# Fitting a nanobody to a Bacillales adhesin

This site on an adhesin from Bacillales posed a problem of mixed chemistry. Leucines, a valine and a methionine offered greasy surface, but acidic side chains and polar backbone lay beside them. A binder had to cover the first without stranding the second away from water.

The target sequence: MKITEVAENKLLEMIKENGAQGIRFYFAGQGCCGPQLGVSLDSPETTDKVLMINKIQVAMDERVQDMTEAVVIDFTEGGLVLSGLPEQNC

The starting nanobody: QVQLVESGGALVQPGGSLRLSCAASGFTVSNSSMRWYRQAPGKEREWVAYIRANGGSTSYEDSVKGRFTISRDDARNTVYLQMNSLKPEDTAVYYCAKLDLLPNSPDMFSWGQGTQVTVSS

Predicted structure:
Amino acid sequence: MKITEVAENKLLEMIKENGAQGIRFYFAGQGCCGPQLGVSLDSPETTDKVLMINKIQVAMDERVQDMTEAVVIDFTEGGLVLSGLPEQNC
Amino acid sequence: QVQLVESGGALVQPGGSLRLSCAASGFTVSNSSMRWYRQAPGKEREWVAYIRANGGSTSYEDSVKGRFTISRDDARNTVYLQMNSLKPEDTAVYYCAKLDLLPNSPDMFSWGQGTQVTVSS
């Protein structure tokens, strides 16, 4: 997993302003094309995999951990962008 | 079609108590982290309290620790803010928010309309 410089700067600002410790990749439910994930400003769960990527604490729900291995987190005018997610077979 | 509706704001004397409610629709409150914010006149909106998704872990801004308690009622899909020992500096419009950094979403916050809390003697 990688975080672009633009995304890192934005996430650090949001973490500070919203009383957070980092970001968490969570299981958002099962879609018709596979598991769905989300990103939030939540503290880690006890079973999460927790990494430091640059200056960002990143927690990953065990159900989505493998989905995030090749992810690149970017931030644009349209918000948070994730690339490198596994292709879905629908 | 996330909607959040705050209520319970009132005029109270210093030392008084209020309970704010945030009724949610379009999502399940227990599956999201929820936060309260406040905005005093002429100031930026500031974070007040946090409750973790799928758990009871909470945190608070330093000036409200020990006085404010965030909670939720999953059966009513509602978040609460219990405010005790209120001070004039707590005067603000209070907002509940769902902050979720969904991929490819331009809207990272869902806000309610706010509820006015006024603390004056």

Every complex here was modelled, and every outcome predicted rather than measured. Numbering runs sequentially along each chain, without an antibody scheme. Each trial mutated the parent, meaning the best binder so far.

Trial 1. L101A shortened a CDR3 leucine that rested against target M14, V39 and L41 and paired its backbone with V39. The modelled interaction got weaker, and the variant could not be placed reliably. Alanine was probably too small to cover this hydrophobic patch.

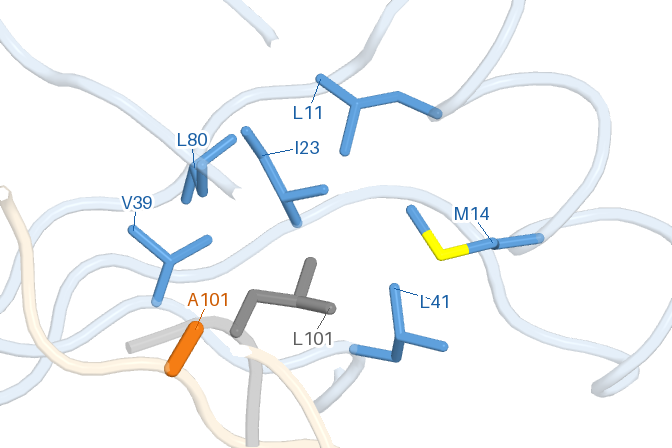
L101A near target M14, V39 and L41, with the old side chain gray, the new one orange and target residues blue. The close-ups each come from a single predicted structure, whose polar contacts are dashed; a bond that most other predictions lack is treated as absent in the text.

Trial 2. D100E lengthened the neighbouring aspartate, which hydrogen-bonded to target Y26. The predicted interaction weakened, leaving no dependable pose. Since the charge was unchanged, the acid's reach seemed to matter.

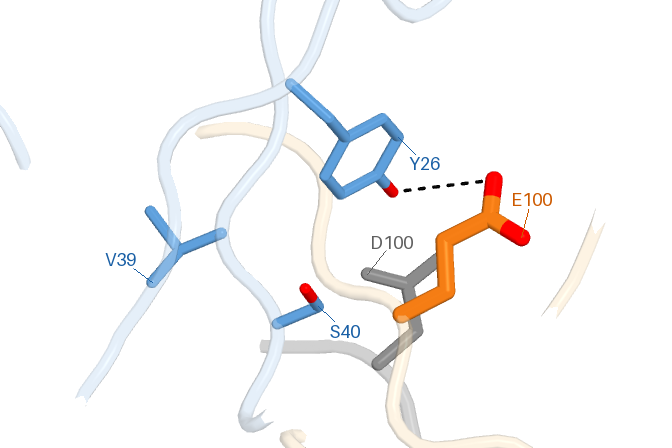
D100E beside target Y26, V39 and S40.

Trial 3. D100Y exchanged that same partner of target Y26 for an aromatic ring. Again the modelled interaction was weaker and its geometry uncertain. Tyrosine could offer a hydrogen bond, but presumably from too far out.

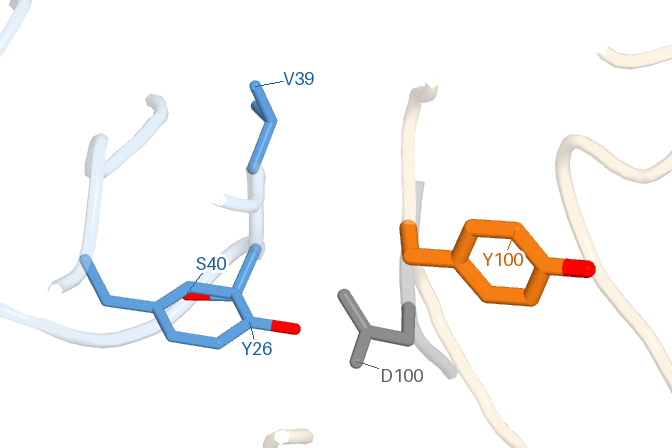
D100Y beside target Y26, V39 and S40.

Trial 4. N104D put a charge on a CDR3 residue whose backbone bonded to that of target L80. Predicted binding grew weaker, with no convincing placement. A backbone bond required no particular side chain, so the cost may have come from bringing charge near a greasy surface.

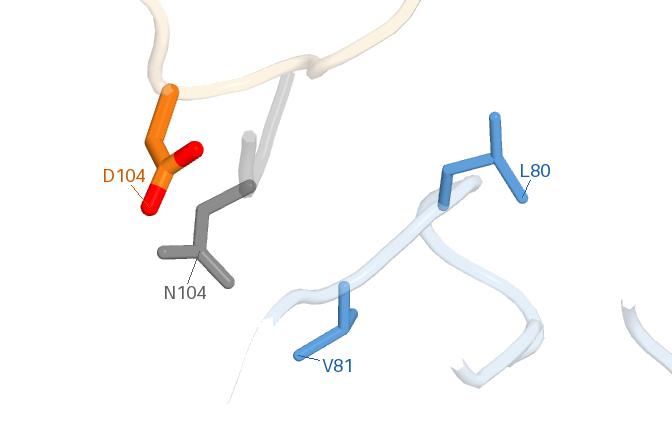
N104D with target L80 and V81.

Trial 5. D100L gave the aspartate facing target Y26 a similarly branched but nonpolar replacement. This weakened the modelled interaction and left the pose unresolved. Together, the three substitutions suggested a need for a short hydrogen-bond acceptor.

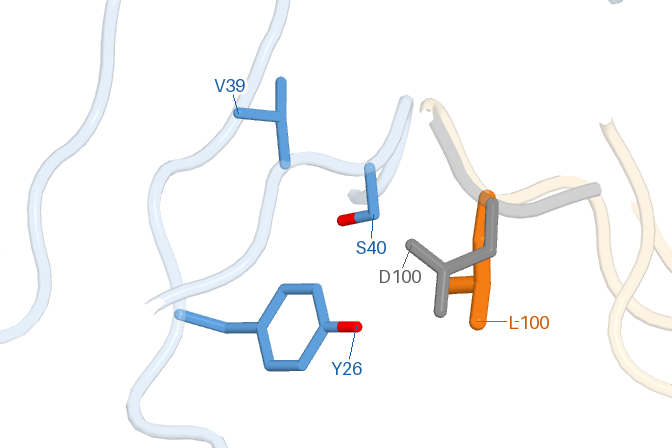
D100L beside target Y26, V39 and S40.

Trial 6. R35V replaced a CDR1 arginine that hydrogen-bonded to the target backbone at N18 and L41. The computed interaction was weaker, so the starting design remained the parent. No trustworthy pose emerged, plausibly because valine had neither arginine's reach nor its donors.

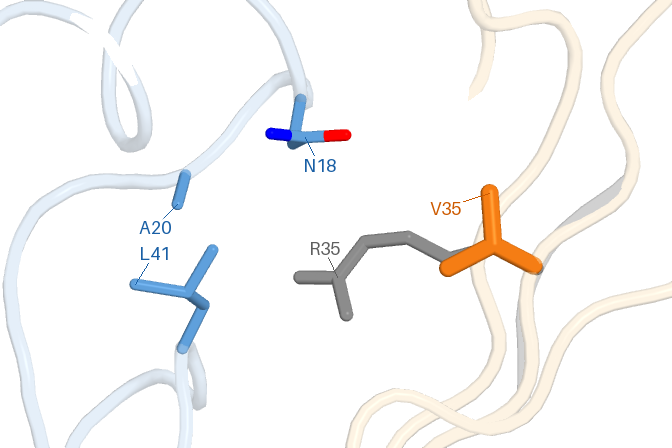
R35V laid onto the parent's pose, near target N18, A20 and L41.

Trial 7. Y50L replaced a CDR2 tyrosine that hydrogen-bonded to target D42. The modelled interaction became far stronger, and this variant became the parent. The leucine itself made no lasting contact, but the nanobody shifted. Its N31 and N54 gained hydrogen bonds to target S43, while R35 lost its bond to the target N18 backbone, Y37 its bond to N18, and P103 its contact with target L82. Removing the bulky ring may have allowed a better overall seating.

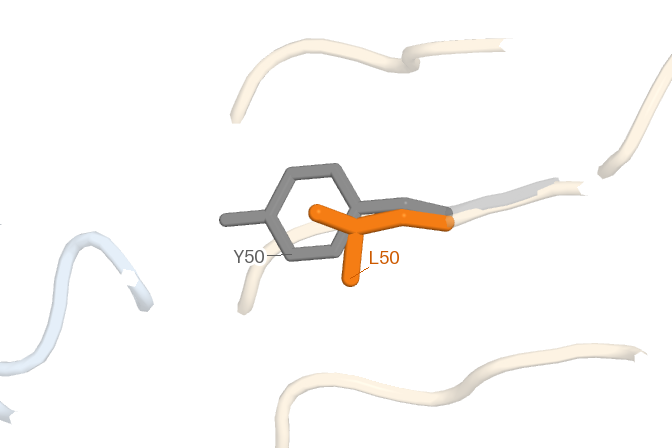
Y50L with the earlier binder laid onto the new pose, and no target residue close enough to draw.

Trial 8. A53D introduced an acid where a CDR2 alanine only grazed target S43. The predicted interaction was far weaker than that of the Y50L parent, and no reliable pose was found. There was probably little room to fit and hydrate a carboxylate.

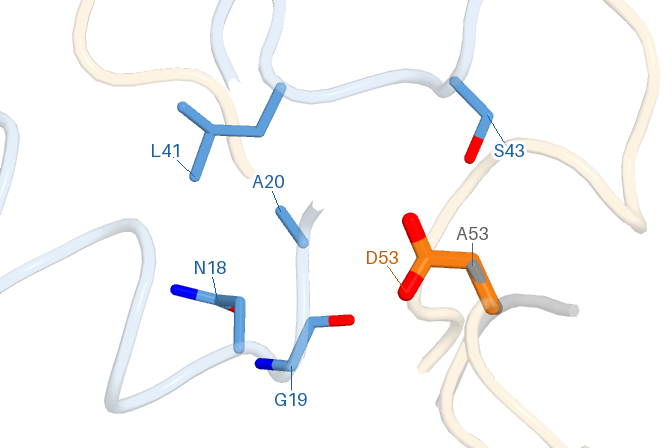
A53D laid onto the parent's pose, near target N18, G19 and S43.

Trial 9. N54G removed the CDR2 side chain that hydrogen-bonded to target S43. Modelled strength was about the same, and the parent stayed. Glycine held no consistent contact, and binder S105 took over from N104 in bonding to the target L80 backbone. The asparagine's bond appeared dispensable.

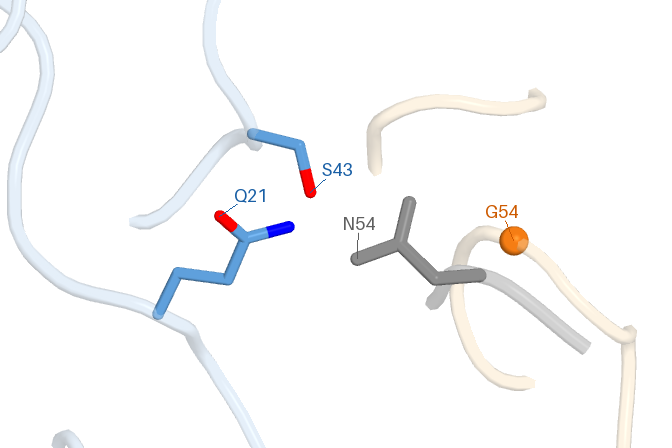
N54G with target Q21 and S43.

Trial 10. L101T altered the leucine that now lay against target M14, V39 and L80, still pairing its backbone with V39. A much weaker modelled interaction followed, without a credible pose. Like alanine, threonine probably supplied too little hydrophobic surface.

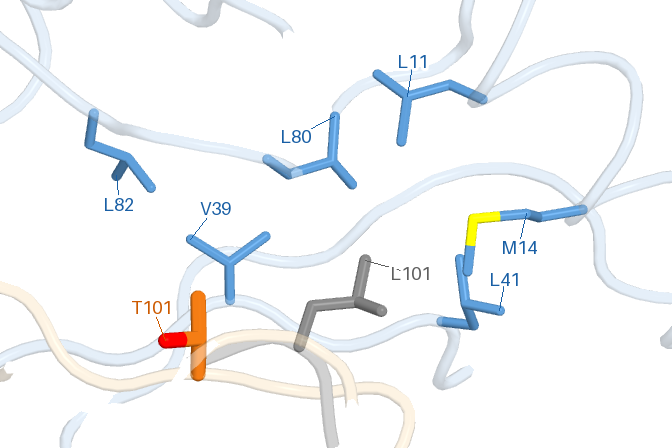
L101T among target M14, V39, L41 and L80.

Trial 11. S33K replaced a CDR1 serine bonded to the backbone of target N18. The predicted interaction hardly changed, and the mutation was not kept. Lysine leaned against N18 instead. Binder P103 regained target L82, while binder L102 lost contacts with target Y26, G38 and V39, so gains and losses may have cancelled.

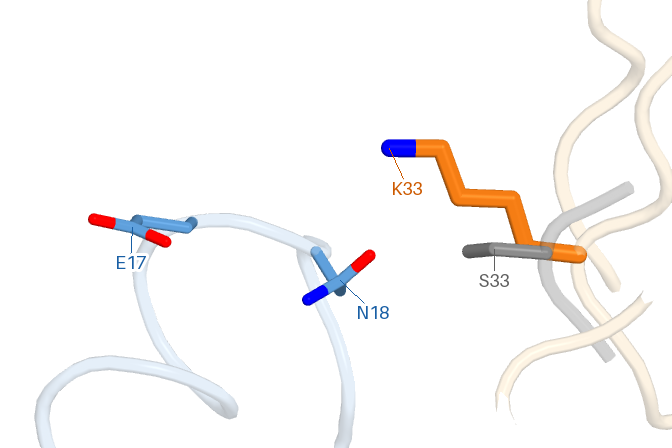
S33K beside target E17 and N18.

Trial 12. N104F put a ring in place of the asparagine that hydrogen-bonded to the target L80 backbone. The modelled interaction weakened. Phenylalanine only brushed target G78 and L80, apparently too little packing to repay the lost bond.

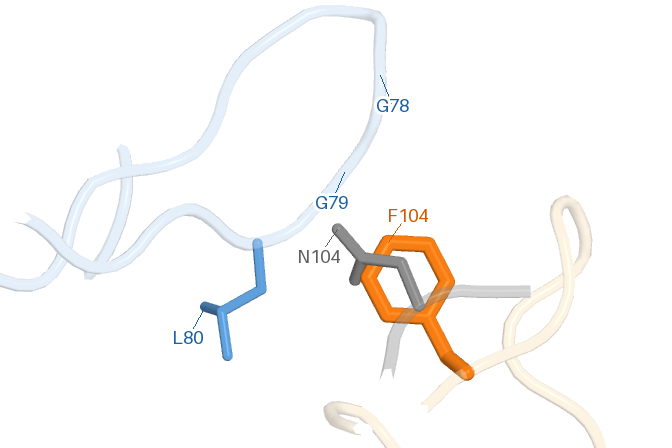
N104F near target G78, G79 and L80.

Trial 13. N104L swapped the same partner of target L80 for an aliphatic side chain. Predicted binding was weaker here too, and leucine found no stable contact. With an acid and two hydrophobes all disfavored, the position seemed suited to a neutral, polar residue.

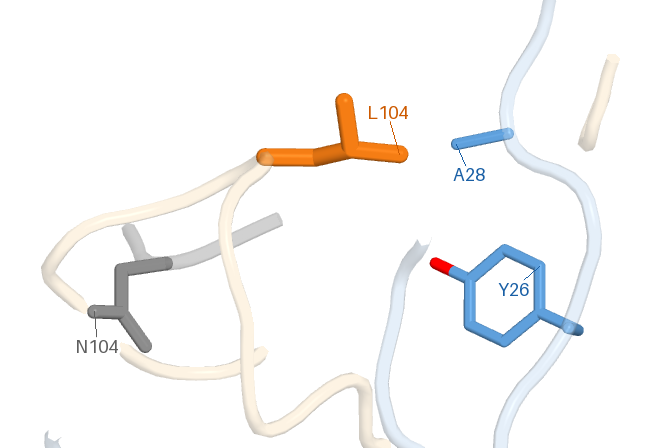
N104L with the earlier binder laid onto the new pose, near target Y26 and A28.

Trial 14. L99W enlarged a CDR3 leucine that touched target L41. The modelled interaction got stronger, making Y50L/L99W the parent. Tryptophan spread across target M14, V39, S40, L41 and L80. Binder L101 traded its packing against target M14 and V39 for L82, binder P103 reached target L37 and L85, and binder L102 lost its backbone bond to target Y26. The broad indole probably covered the hydrophobic patch more completely.

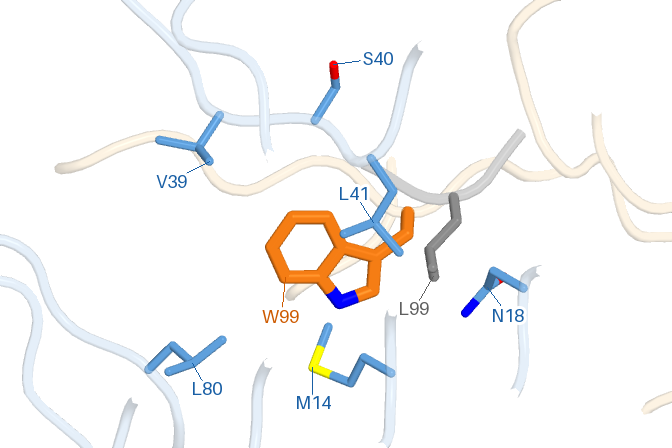
L99W among target M14, V39, S40, L41 and L80.

Trial 15. S32D replaced a CDR1 serine that hydrogen-bonded to target D42. The computed interaction weakened sharply, and the binder's placement became uncertain. The likely cause was repulsion, with one acid set against another where a donor had been.

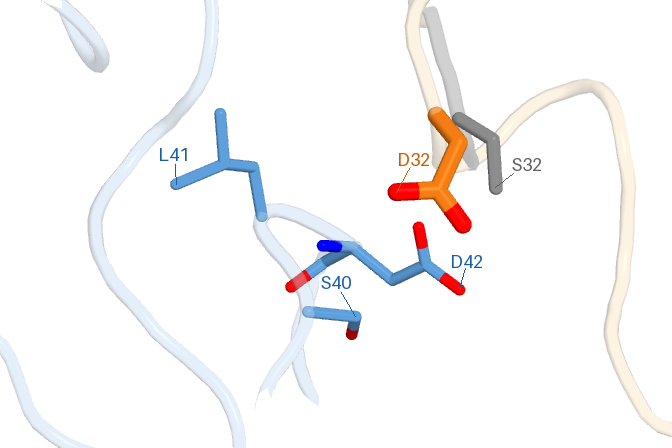
S32D laid onto the parent's pose, near target S40, L41 and D42.

Trial 16. L102R changed a CDR3 leucine that lightly touched target Y26, L37 and G38. The predicted interaction strengthened, and the mutation joined the parent. Arginine merely skimmed Y26, although binder L101 recovered its packing against target V39. These contacts did not clearly explain the gain; perhaps arginine better suited a position open to water.

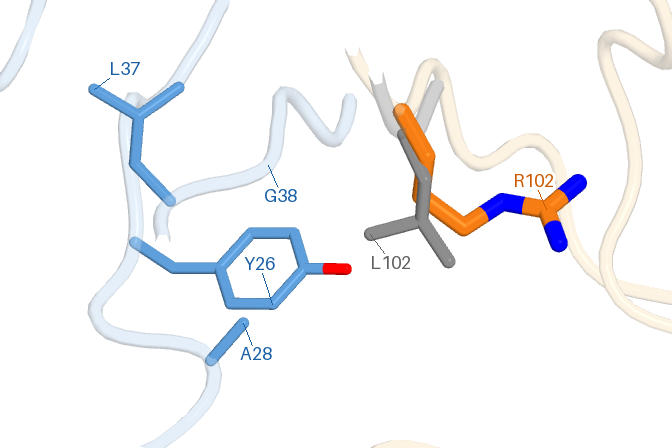
L102R near target Y26, A28, L37 and G38.

Trial 17. R52L replaced a CDR2 arginine that bonded to the target E17 backbone and lay against target N18. The modelled interaction held about level, so the parent was retained. Leucine kept the N18 contact without the hydrogen bond, suggesting that the bond contributed little.

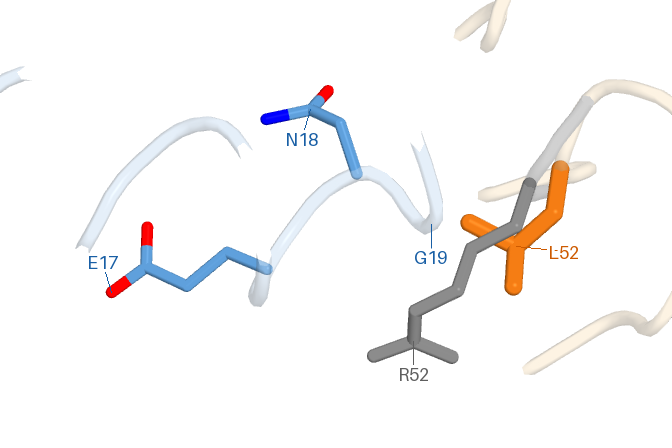
R52L beside target E17, N18 and G19.

The best design overall was Y50L/L99W/L102R, with a confidently modelled interface and a far stronger predicted interaction than the start.

Its sequence: QVQLVESGGALVQPGGSLRLSCAASGFTVSNSSMRWYRQAPGKEREWVALIRANGGSTSYEDSVKGRFTISRDDARNTVYLQMNSLKPEDTAVYYCAKWDLRPNSPDMFSWGQGTQVTVSS

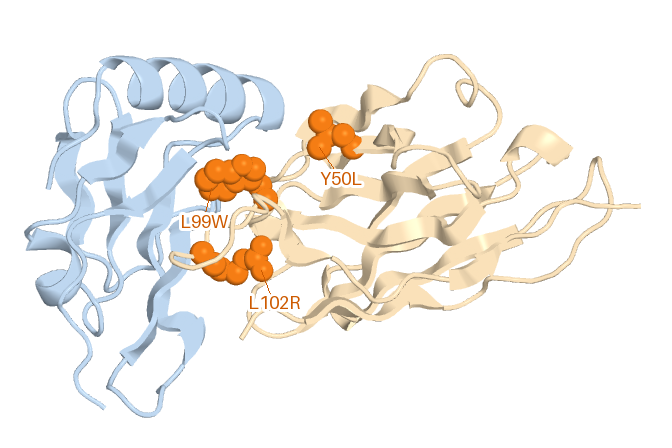
The whole final complex, with the target pale blue, the binder pale orange and the side chains of Y50L/L99W/L102R as orange spheres.

So what did this target want? The predictions favored a hydrophobic core supplied by CDR3: a broad aromatic at 99 over target M14, V39, L41 and L80, and a leucine at 101 with its backbone paired to target V39. Binder P103, never varied, extended that cover to target L37, L82 and L85. Around the core they favored short polar side chains: aspartate at 100 for target Y26, serine at 32 for target D42, and asparagine at 104, although the last was not among the final contacts. Arginine was preferred to valine at binder position 35 and to leucine at 102, and leucine to tyrosine at 50. Binder positions 33, 52 and 54 tolerated the changes tried.

The predictions disfavored shrinking the binder's L101, lengthening D100 or making it nonpolar, placing hydrophobes at 104, and adding acids at 32, 53 or 104.